Researcher: The target is a NifU C-terminal domain-containing protein of the NIF iron-sulfur cluster assembly system, from the Terrabacteria group, and our binder is a nanobody.

Target sequence: MLLGMFEEPRIHRVEVSFVGTPPARRVERASGVSEVVIEGSTLRCLVCGSFQPFIEALGGHEVVDLTSVPVLSPARRTSPPVPRSGGDDDT

Starting nanobody: QVQLQESGGGLVQAGGSLRLSCAASGQTSSILAMGWFRQAPGKEREFVALIILRIGATYYADSVQGRFTISRDNAETTVYLQMNSLKPEDTAVYYCAAGRLRRFPSEEYYDYWGQGTQVTVSS

Co-folded model of the target and the binder:
């Protein structure tokens, strides 16, 4: 049984604090990464799907702290709403 | 100062599974990542997997992707390596490593290392 092998891409908002200059160019080029913002030694971005390309982009840099929170996919604006009973109810 | 204690190594037949554990003790609050390296006879030590302890994000070497899973306990002081679909080329001494996330995946930037545990996969 292969249940659970299919999943929608997950999006996380990520914040990384560095010793020194963040690797903005490498992070911007990493697959699944978007909306990169640099504030001093802190980098913020969105990571869609696997964290693996993002983590690889941090190579060669010293990370002090790394946090994330899940967010909704930006590409879902056209999806039908999930109805409570099959209609558009205001709650 | 941090000490790492590996366990779970052994002999297993090809296609089998094995679970390694690495328990960290001491001043563990400064550890950002933990992971596994391996060294087969006559080869350089190579990266296997890591996990960012605070967020659970993982990274794997291509050779083990889809077969190995790294995970952590709730206290974030023990990590596990679940090794499935084992092959003879997975035979190696497996080392646990811990530290900050630097020059990934280079081994020279991990601050703490275990003594290693032998994994042998027979055909």

Where is the site?

Modeller: It spans a target helix (Phe51 to Leu58), a loop (Gly59 to Val63) and a strand (Val64 to Ser68). Numbering is sequential along each chain, so the nanobody follows no antibody scheme. Nothing here is measured: every structure and binding effect is a model's prediction.

Researcher: The first step is Arg100Lys/Phe104Tyr, in the nanobody's CDR3 loop. Arg100 grazes target Glu62 and Val63, and Phe104 rests against target Ile55 and Glu56. Is the variant predicted to bind less well than the start?

Modeller: No, about as well, so the start remains the current lead. Lys100 still grazes target Val63, while Tyr104 shifts to target Gly59. Keeping the charge and the ring may explain the tolerance.

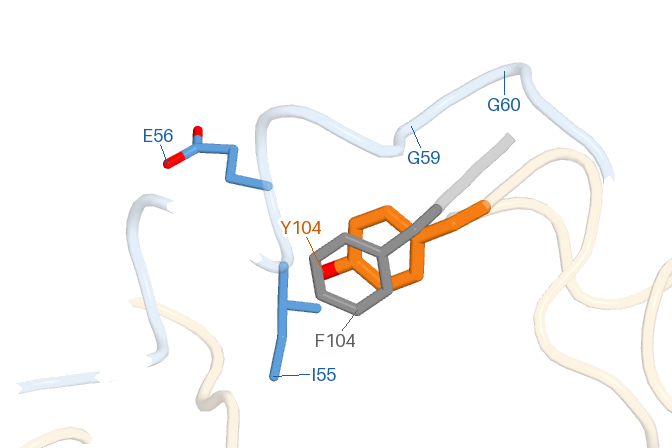
Phe104Tyr beside target Ile55, Glu56 and Gly59, with the old side chain gray, the new one orange and target residues blue. These views use one predicted model apiece and draw its polar contacts as dashes; the discussion ignores those that don't recur across predictions.

Researcher: Next is Arg54Lys/Pro105Trp. Arg54, in CDR2, forms a salt bridge with target Asp65, and Pro105, in CDR3, has no lasting contact. Gain, loss, or wash?

Modeller: A predicted gain, and both carry forward. Lys54 preserves the bridge, and Trp105 lies against target Gly59. Glycine leaves backbone exposed for a flat ring to cover, which may help, though neither mutation is isolated.

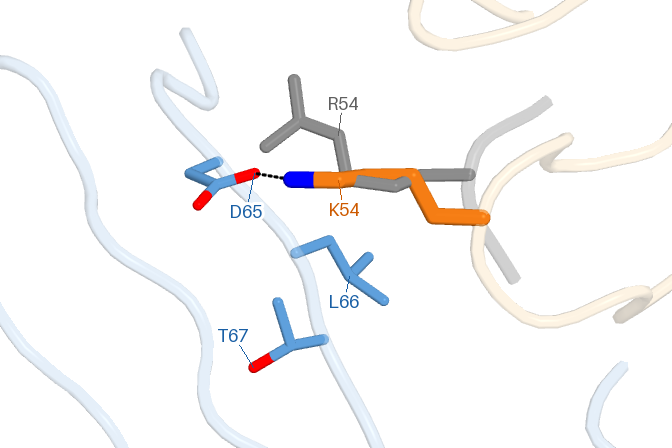
Arg54Lys beside target Asp65, Leu66 and Thr67.

Researcher: Lys54Ser/Trp105Tyr changes those same contacts with target Asp65 and Gly59. How does modelled binding compare with the current lead's?

Modeller: It is much weaker, with no reliable placement on the target. Serine cannot make a salt bridge and tyrosine covers less surface; either could matter.

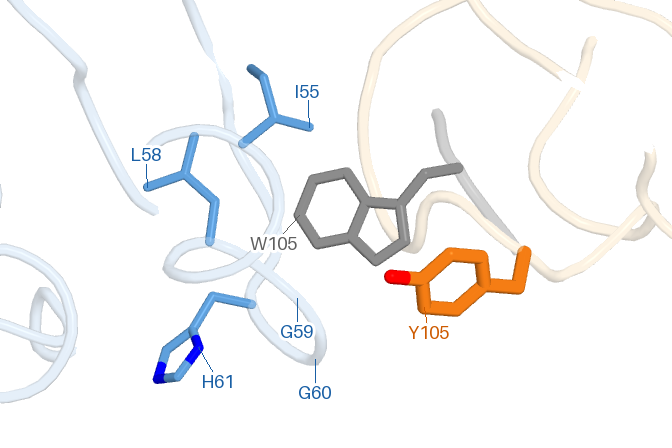
Trp105Tyr beside target Ile55, Leu58 and Gly59.

Researcher: In Tyr59Lys/Arg102Lys, CDR2's Tyr59 lies across target Gln52, Ile55 and Glu56, while Arg102 touches target Glu62. Would you label it gain, loss, or neutral?

Modeller: A predicted loss, and the docking becomes uncertain. A flexible lysine is probably a poor substitute for a ring on the helix, though Lys102 may contribute.

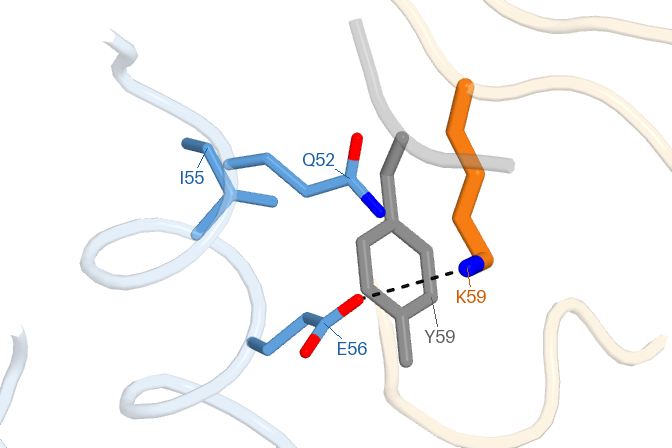
Tyr59Lys beside target Gln52, Ile55 and Glu56.

Researcher: With Arg100Thr/Arg102His, Arg100 has no persistent contact in the current lead, and Arg102 meets target Glu62. Is predicted binding diminished?

Modeller: No, it is enhanced, and this becomes the current lead. Thr100 stays clear of the target, and His102 only skims target His61, Glu62 and Val63. Such light contacts don't explain the gain.

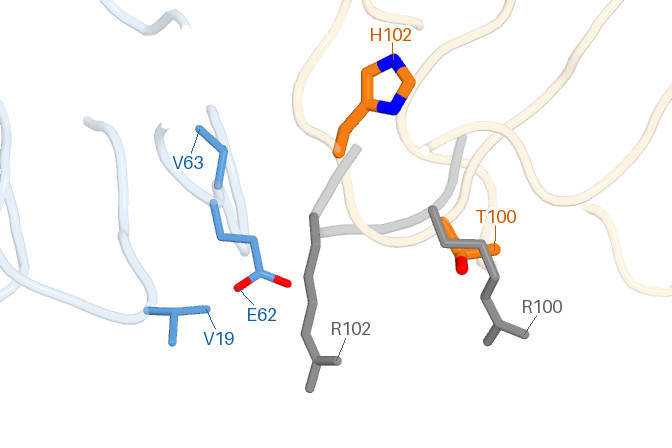
Arg100Thr/Arg102His near target Val19, Glu62 and Val63.

Researcher: Now Tyr59Gly/Phe104Trp. Tyr59 covers the target helix, and Phe104 now nestles among target Ile55, Leu58 and Val63. Does this weaken predicted binding?

Modeller: Yes, greatly, and the model cannot settle on a complex. Glycine removes the side chain covering the helix, while tryptophan adds bulk at a hydrophobic patch. This step cannot separate those effects.

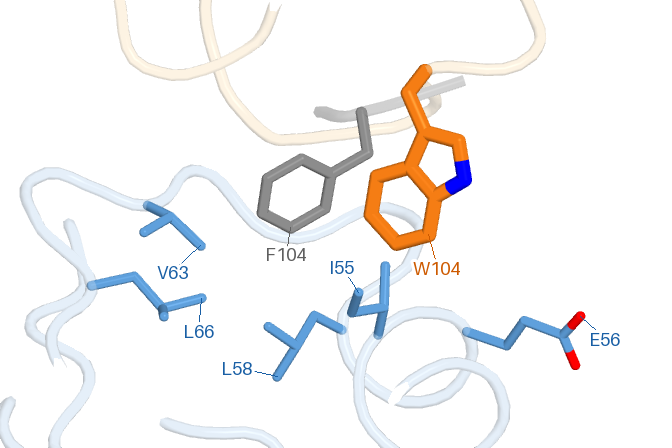
Phe104Trp beside target Ile55, Leu58 and Val63.

Researcher: In Tyr59Phe/Arg103Tyr, Tyr59 has those same helix contacts, and Arg103 brushes target Gly60, His61 and Glu62. Is this expected to bind less well than the current lead?

Modeller: Yes, far less well, with no trustworthy arrangement. Phenylalanine keeps the ring, so the missing hydroxyl may matter, or else the loss of Arg103's charge near the target loop.

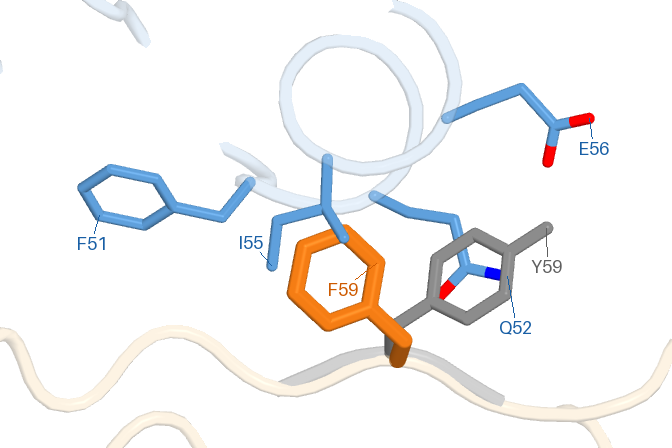
Tyr59Phe beside target Gln52, Ile55 and Glu56.

Researcher: Ile52Val/Thr58Trp alters CDR2. Ile52 contacts target Ile55, and Thr58 lightly meets target Phe51, Gln52 and Ile55. A quick check: gain, loss, or wash?

Modeller: A large predicted loss, leaving the binding mode unresolved. Valine shortens a hydrophobic contact, and tryptophan may be too large so close to the helix.

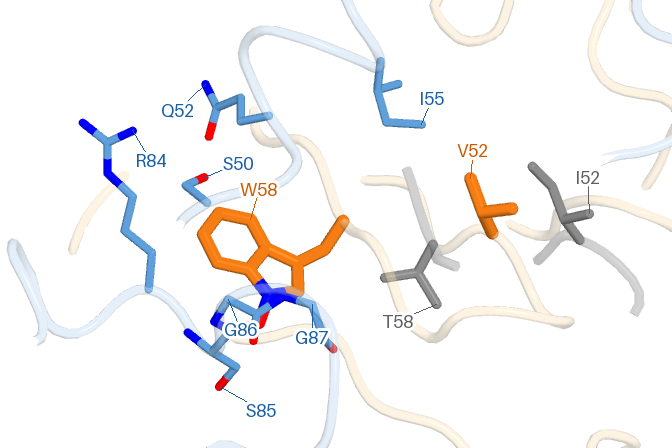
Ile52Val/Thr58Trp near target Ser50, Gln52 and Ile55.

Researcher: Then comes Ser30Arg/His102Leu. Ser30, in CDR1, makes no regular contact, and His102 skims target His61, Glu62 and Val63. Describe its modelled binding against the current lead's.

Modeller: It is tighter, so both mutations stay. Arg30 makes no regular contact either, but Leu102 forms a backbone-to-backbone hydrogen bond with target Val63. Its side chain cannot supply that bond, so leucine perhaps helps position the loop.

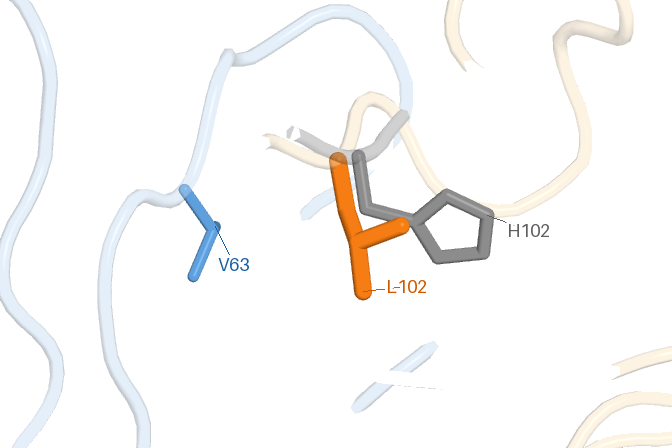
His102Leu beside target Val63.

Researcher: For Leu32Lys/Ile55Glu, CDR1's Leu32 touches target Val63 and Asp65, and the binder's Ile55 sits against target Phe51, Leu66, Thr67 and Ser68. Gain, loss, or neutral?

Modeller: A large predicted loss, without a dependable fit. Both mutations put charge where hydrocarbon meets the target. Burying charge costs its interactions with water, which probably outweighs any attraction between Lys32 and target Asp65.

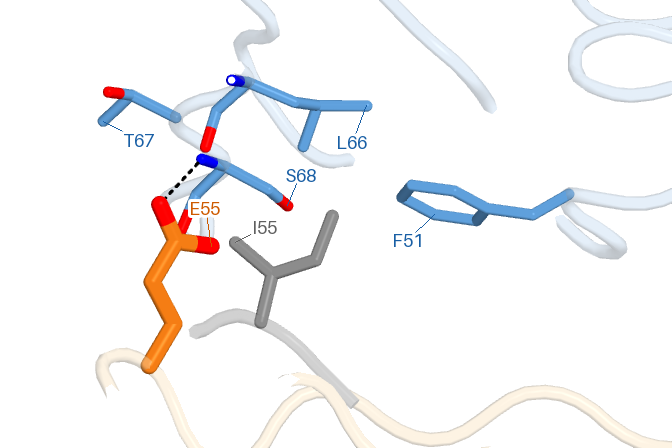
Ile55Glu beside target Phe51, Leu66, Thr67 and Ser68.

Researcher: Lys54Arg/Leu102Arg restores the starting residues there. Lys54 pairs with target Asp65, and Leu102 bonds to target Val63's backbone. Is computed binding diminished?

Modeller: Yes, sharply. Arg54 keeps the salt bridge, but Arg102 loses the backbone bond and only grazes target Glu62 and Val63. Binder Leu101 also leaves target Val64, and binder Trp105 leaves target Glu56. That points toward a displaced CDR3, without clearing Arg54.

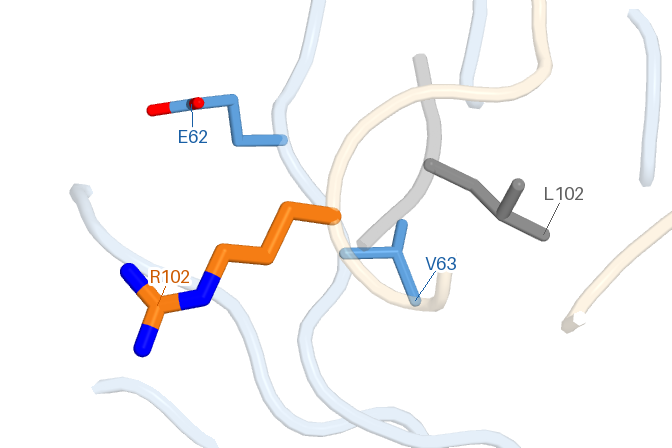
Leu102Arg beside target Glu62 and Val63.

Researcher: In Ile55Trp/Tyr59Leu, the binder's Ile55 meets target Phe51 and the strand, while Tyr59 covers the helix. Does it weaken modelled binding?

Modeller: Yes, severely, and no convincing complex emerges. Hydrophobicity alone seems insufficient: tryptophan may crowd the strand, and leucine lacks tyrosine's flat face and hydroxyl.

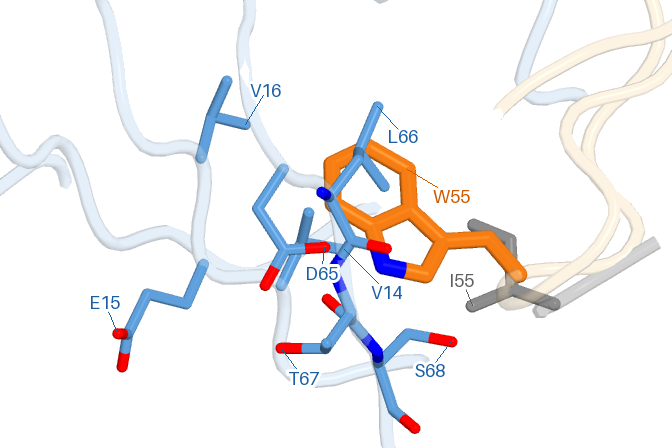
Ile55Trp near target Leu66, Thr67 and Ser68.

Researcher: Next, Ile55Val/Thr100Arg. The binder's Ile55 contacts target Phe51, Leu66, Thr67 and Ser68, and Thr100 now grazes target Val64. Is it predicted to bind less well?

Modeller: No, better, and it becomes the current lead. Val55 gives up target Phe51 but keeps the strand contacts, while Arg100 still just reaches target Val64. A compact hydrophobic residue may fit the strand more comfortably, though the contacts don't show which mutation helps.

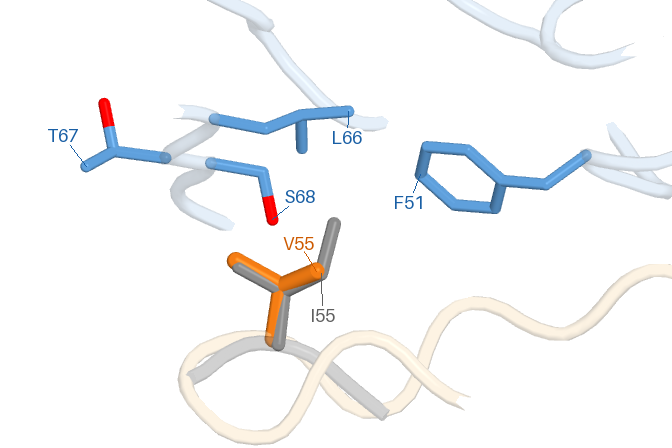
Ile55Val beside target Phe51, Leu66, Thr67 and Ser68.

Researcher: With Tyr59Asn/Leu102Ile, Tyr59 covers the helix and now hydrogen-bonds to target Glu56, while Leu102 bonds to target Val63. Gain, loss, or wash?

Modeller: A large predicted loss, with the nanobody's position in doubt. Asparagine can hydrogen-bond but lacks the ring and its reach. Isoleucine branches nearer the backbone than leucine and might disturb the loop.

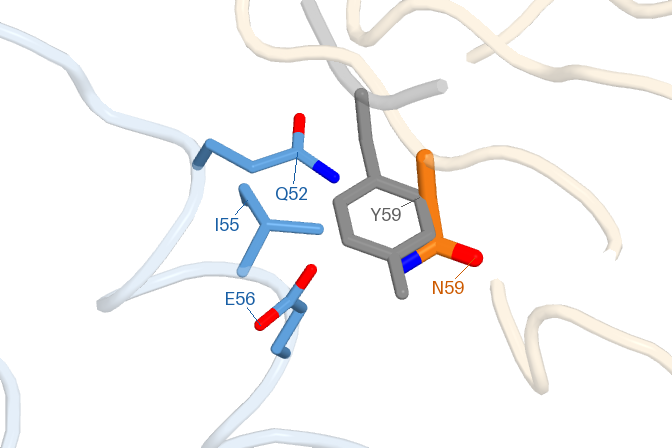
Tyr59Asn beside target Gln52, Ile55 and Glu56.

Researcher: Phe104Trp/Trp105Phe swaps neighboring rings. Phe104 touches target Ile55, Leu58 and Val63, and Trp105 now spans target Ile55, Glu56 and Gly59. How does predicted binding compare with the current lead's?

Modeller: It is weaker. Trp104 keeps the same partners, but Phe105 merely brushes target Gly59, and binder Arg103 loses target Gly60. The larger ring seems more useful at 105. Since Trp104 can dock here, Tyr59Gly looks the likelier cause of their earlier joint loss.

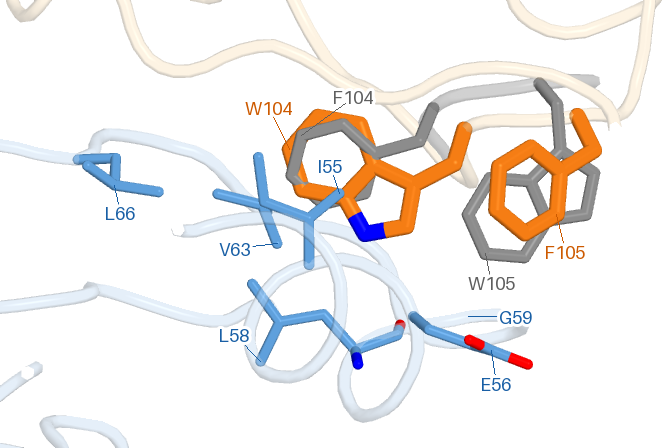
Phe104Trp/Trp105Phe beside target Ile55, Glu56, Leu58, Gly59 and Val63.

Researcher: In Leu101Phe/Arg103Leu, Leu101 rests on target Val64 and Arg103 on target Gly60. Which label fits: gain, loss, or neutral?

Modeller: Loss, and a large one in the prediction. Phe101 moves to target Glu62 and Leu103 to target His61. Binder Ile52 gains target Ile55, but binder Leu32, Phe104 and Tyr109 lose their contacts with target Asp65, Val63 and Glu62, respectively. The disturbance apparently spreads beyond the mutated residues.

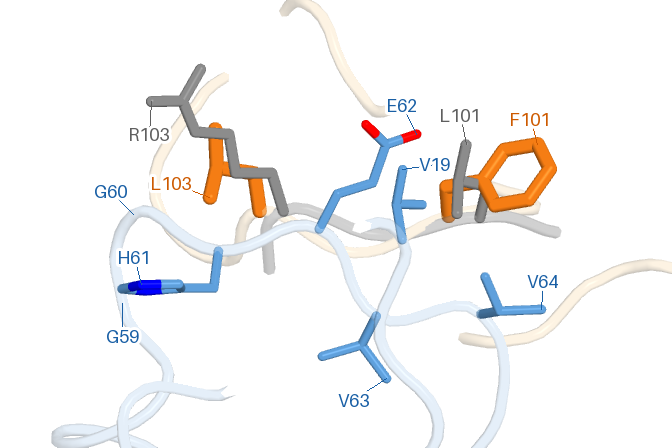
Leu101Phe/Arg103Leu beside target Gly60, His61, Glu62 and Val64.

Researcher: Leu102Lys/Arg103Asp changes the residues meeting target Val63's backbone and Gly60. Is expected binding diminished?

Modeller: Yes, greatly. Lys102 lies against target His61 and Glu62, and Asp103 hydrogen-bonds to target Gly60's backbone. The bond with target Val63 passes to binder Leu101, which leaves target Val64, while binder Phe104 loses target Leu58 and Val63. CDR3 seems to slip, giving up hydrophobic contact that the new bond doesn't repay.

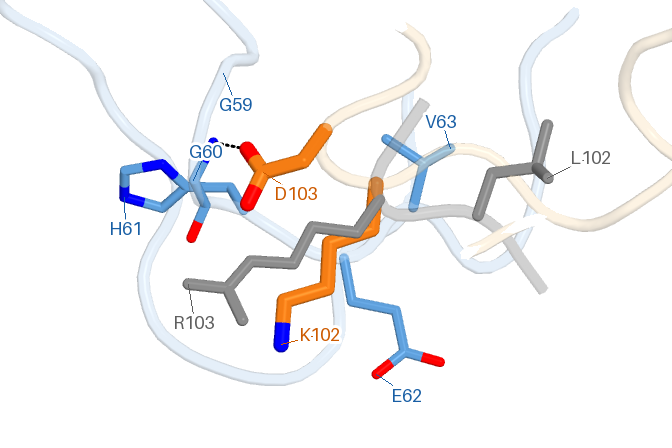
Leu102Lys/Arg103Asp beside target Gly60, His61, Glu62 and Val63.

Researcher: In Leu102Lys/Phe104Pro, Leu102 has that backbone bond, and Phe104 covers target Ile55, Leu58 and Val63. Does this weaken predicted binding?

Modeller: Yes, by a wide margin, and the docking is unreliable. Proline removes the aromatic ring and constrains the backbone, probably compounding the loss of Leu102.

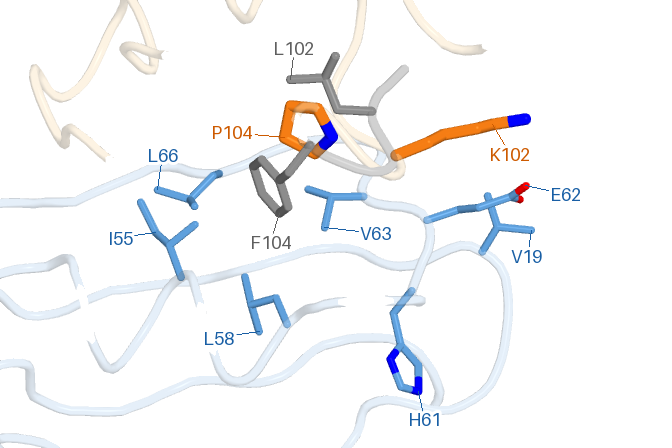
Leu102Lys/Phe104Pro near target Ile55, Leu58, Glu62 and Val63.

Researcher: Leu102Arg/Arg103Gly again changes the partners of target Val63 and Gly60. Is it modelled to bind less well than the current lead?

Modeller: Yes, far less well. Arg102 gains a salt bridge with target Glu62, but Gly103 only skims target Gly60 and His61. The backbone bond again passes to binder Leu101. Binder Leu32 loses target Val63 and Asp65, and binder Ile52 trades target Leu66 for Ile55. An exposed salt bridge apparently cannot offset that rearrangement.

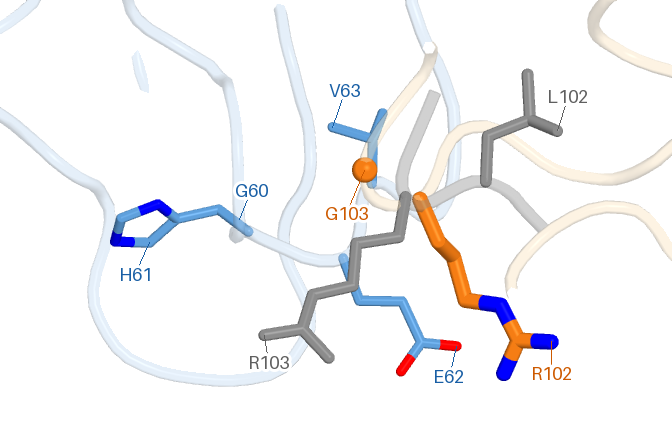
Leu102Arg/Arg103Gly beside target Gly60, His61, Glu62 and Val63.

Researcher: Which design is best overall?

Modeller: The lead from the Ile55Val/Thr100Arg step. It carries Ser30Arg/Arg54Lys/Ile55Val/Arg102Leu/Pro105Trp, with position 100 back at arginine. Its predicted binding is far better than the start's, and its interface is confidently modelled.

Final nanobody: QVQLQESGGGLVQAGGSLRLSCAASGQTSRILAMGWFRQAPGKEREFVALIILKVGATYYADSVQGRFTISRDNAETTVYLQMNSLKPEDTAVYYCAAGRLLRFWSEEYYDYWGQGTQVTVSS

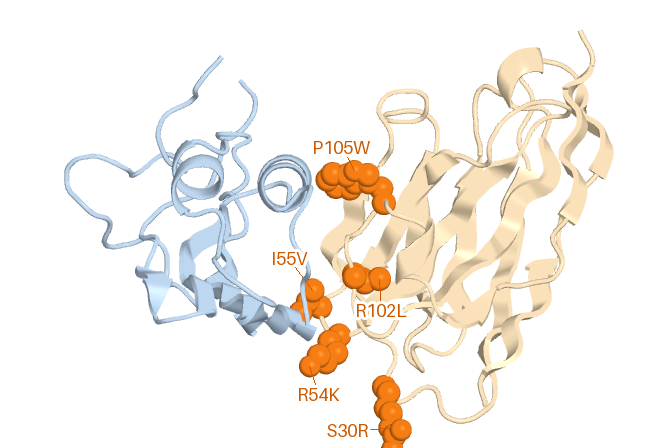
The final complex, with the target pale blue, the binder pale orange and side chains differing from the start as orange spheres.

Researcher: What does this target want from a binder?

Modeller: Along the target's helix and loop, the predictions favor aromatic binder residues: Tyr59 over target Gln52, Ile55 and Glu56, Phe104 against target Ile55, Leu58 and Val63, and the broad Trp105 reaching target Gly59. Toward the strand, they favor compact hydrophobic side chains at binder 32, 52, 55 and 101, with Lys54 pairing with target Asp65. Binder Leu102 goes with a backbone bond to target Val63, and Arg103 rests on target Gly60.

They disfavor replacing binder Tyr59 or Arg103, putting charge at binder 32 or 55, adding bulk at 55 or 58, and trading Leu102 for a positive residue to reach target Glu62. Because every step pairs mutations, these preferences remain inferences about individual positions.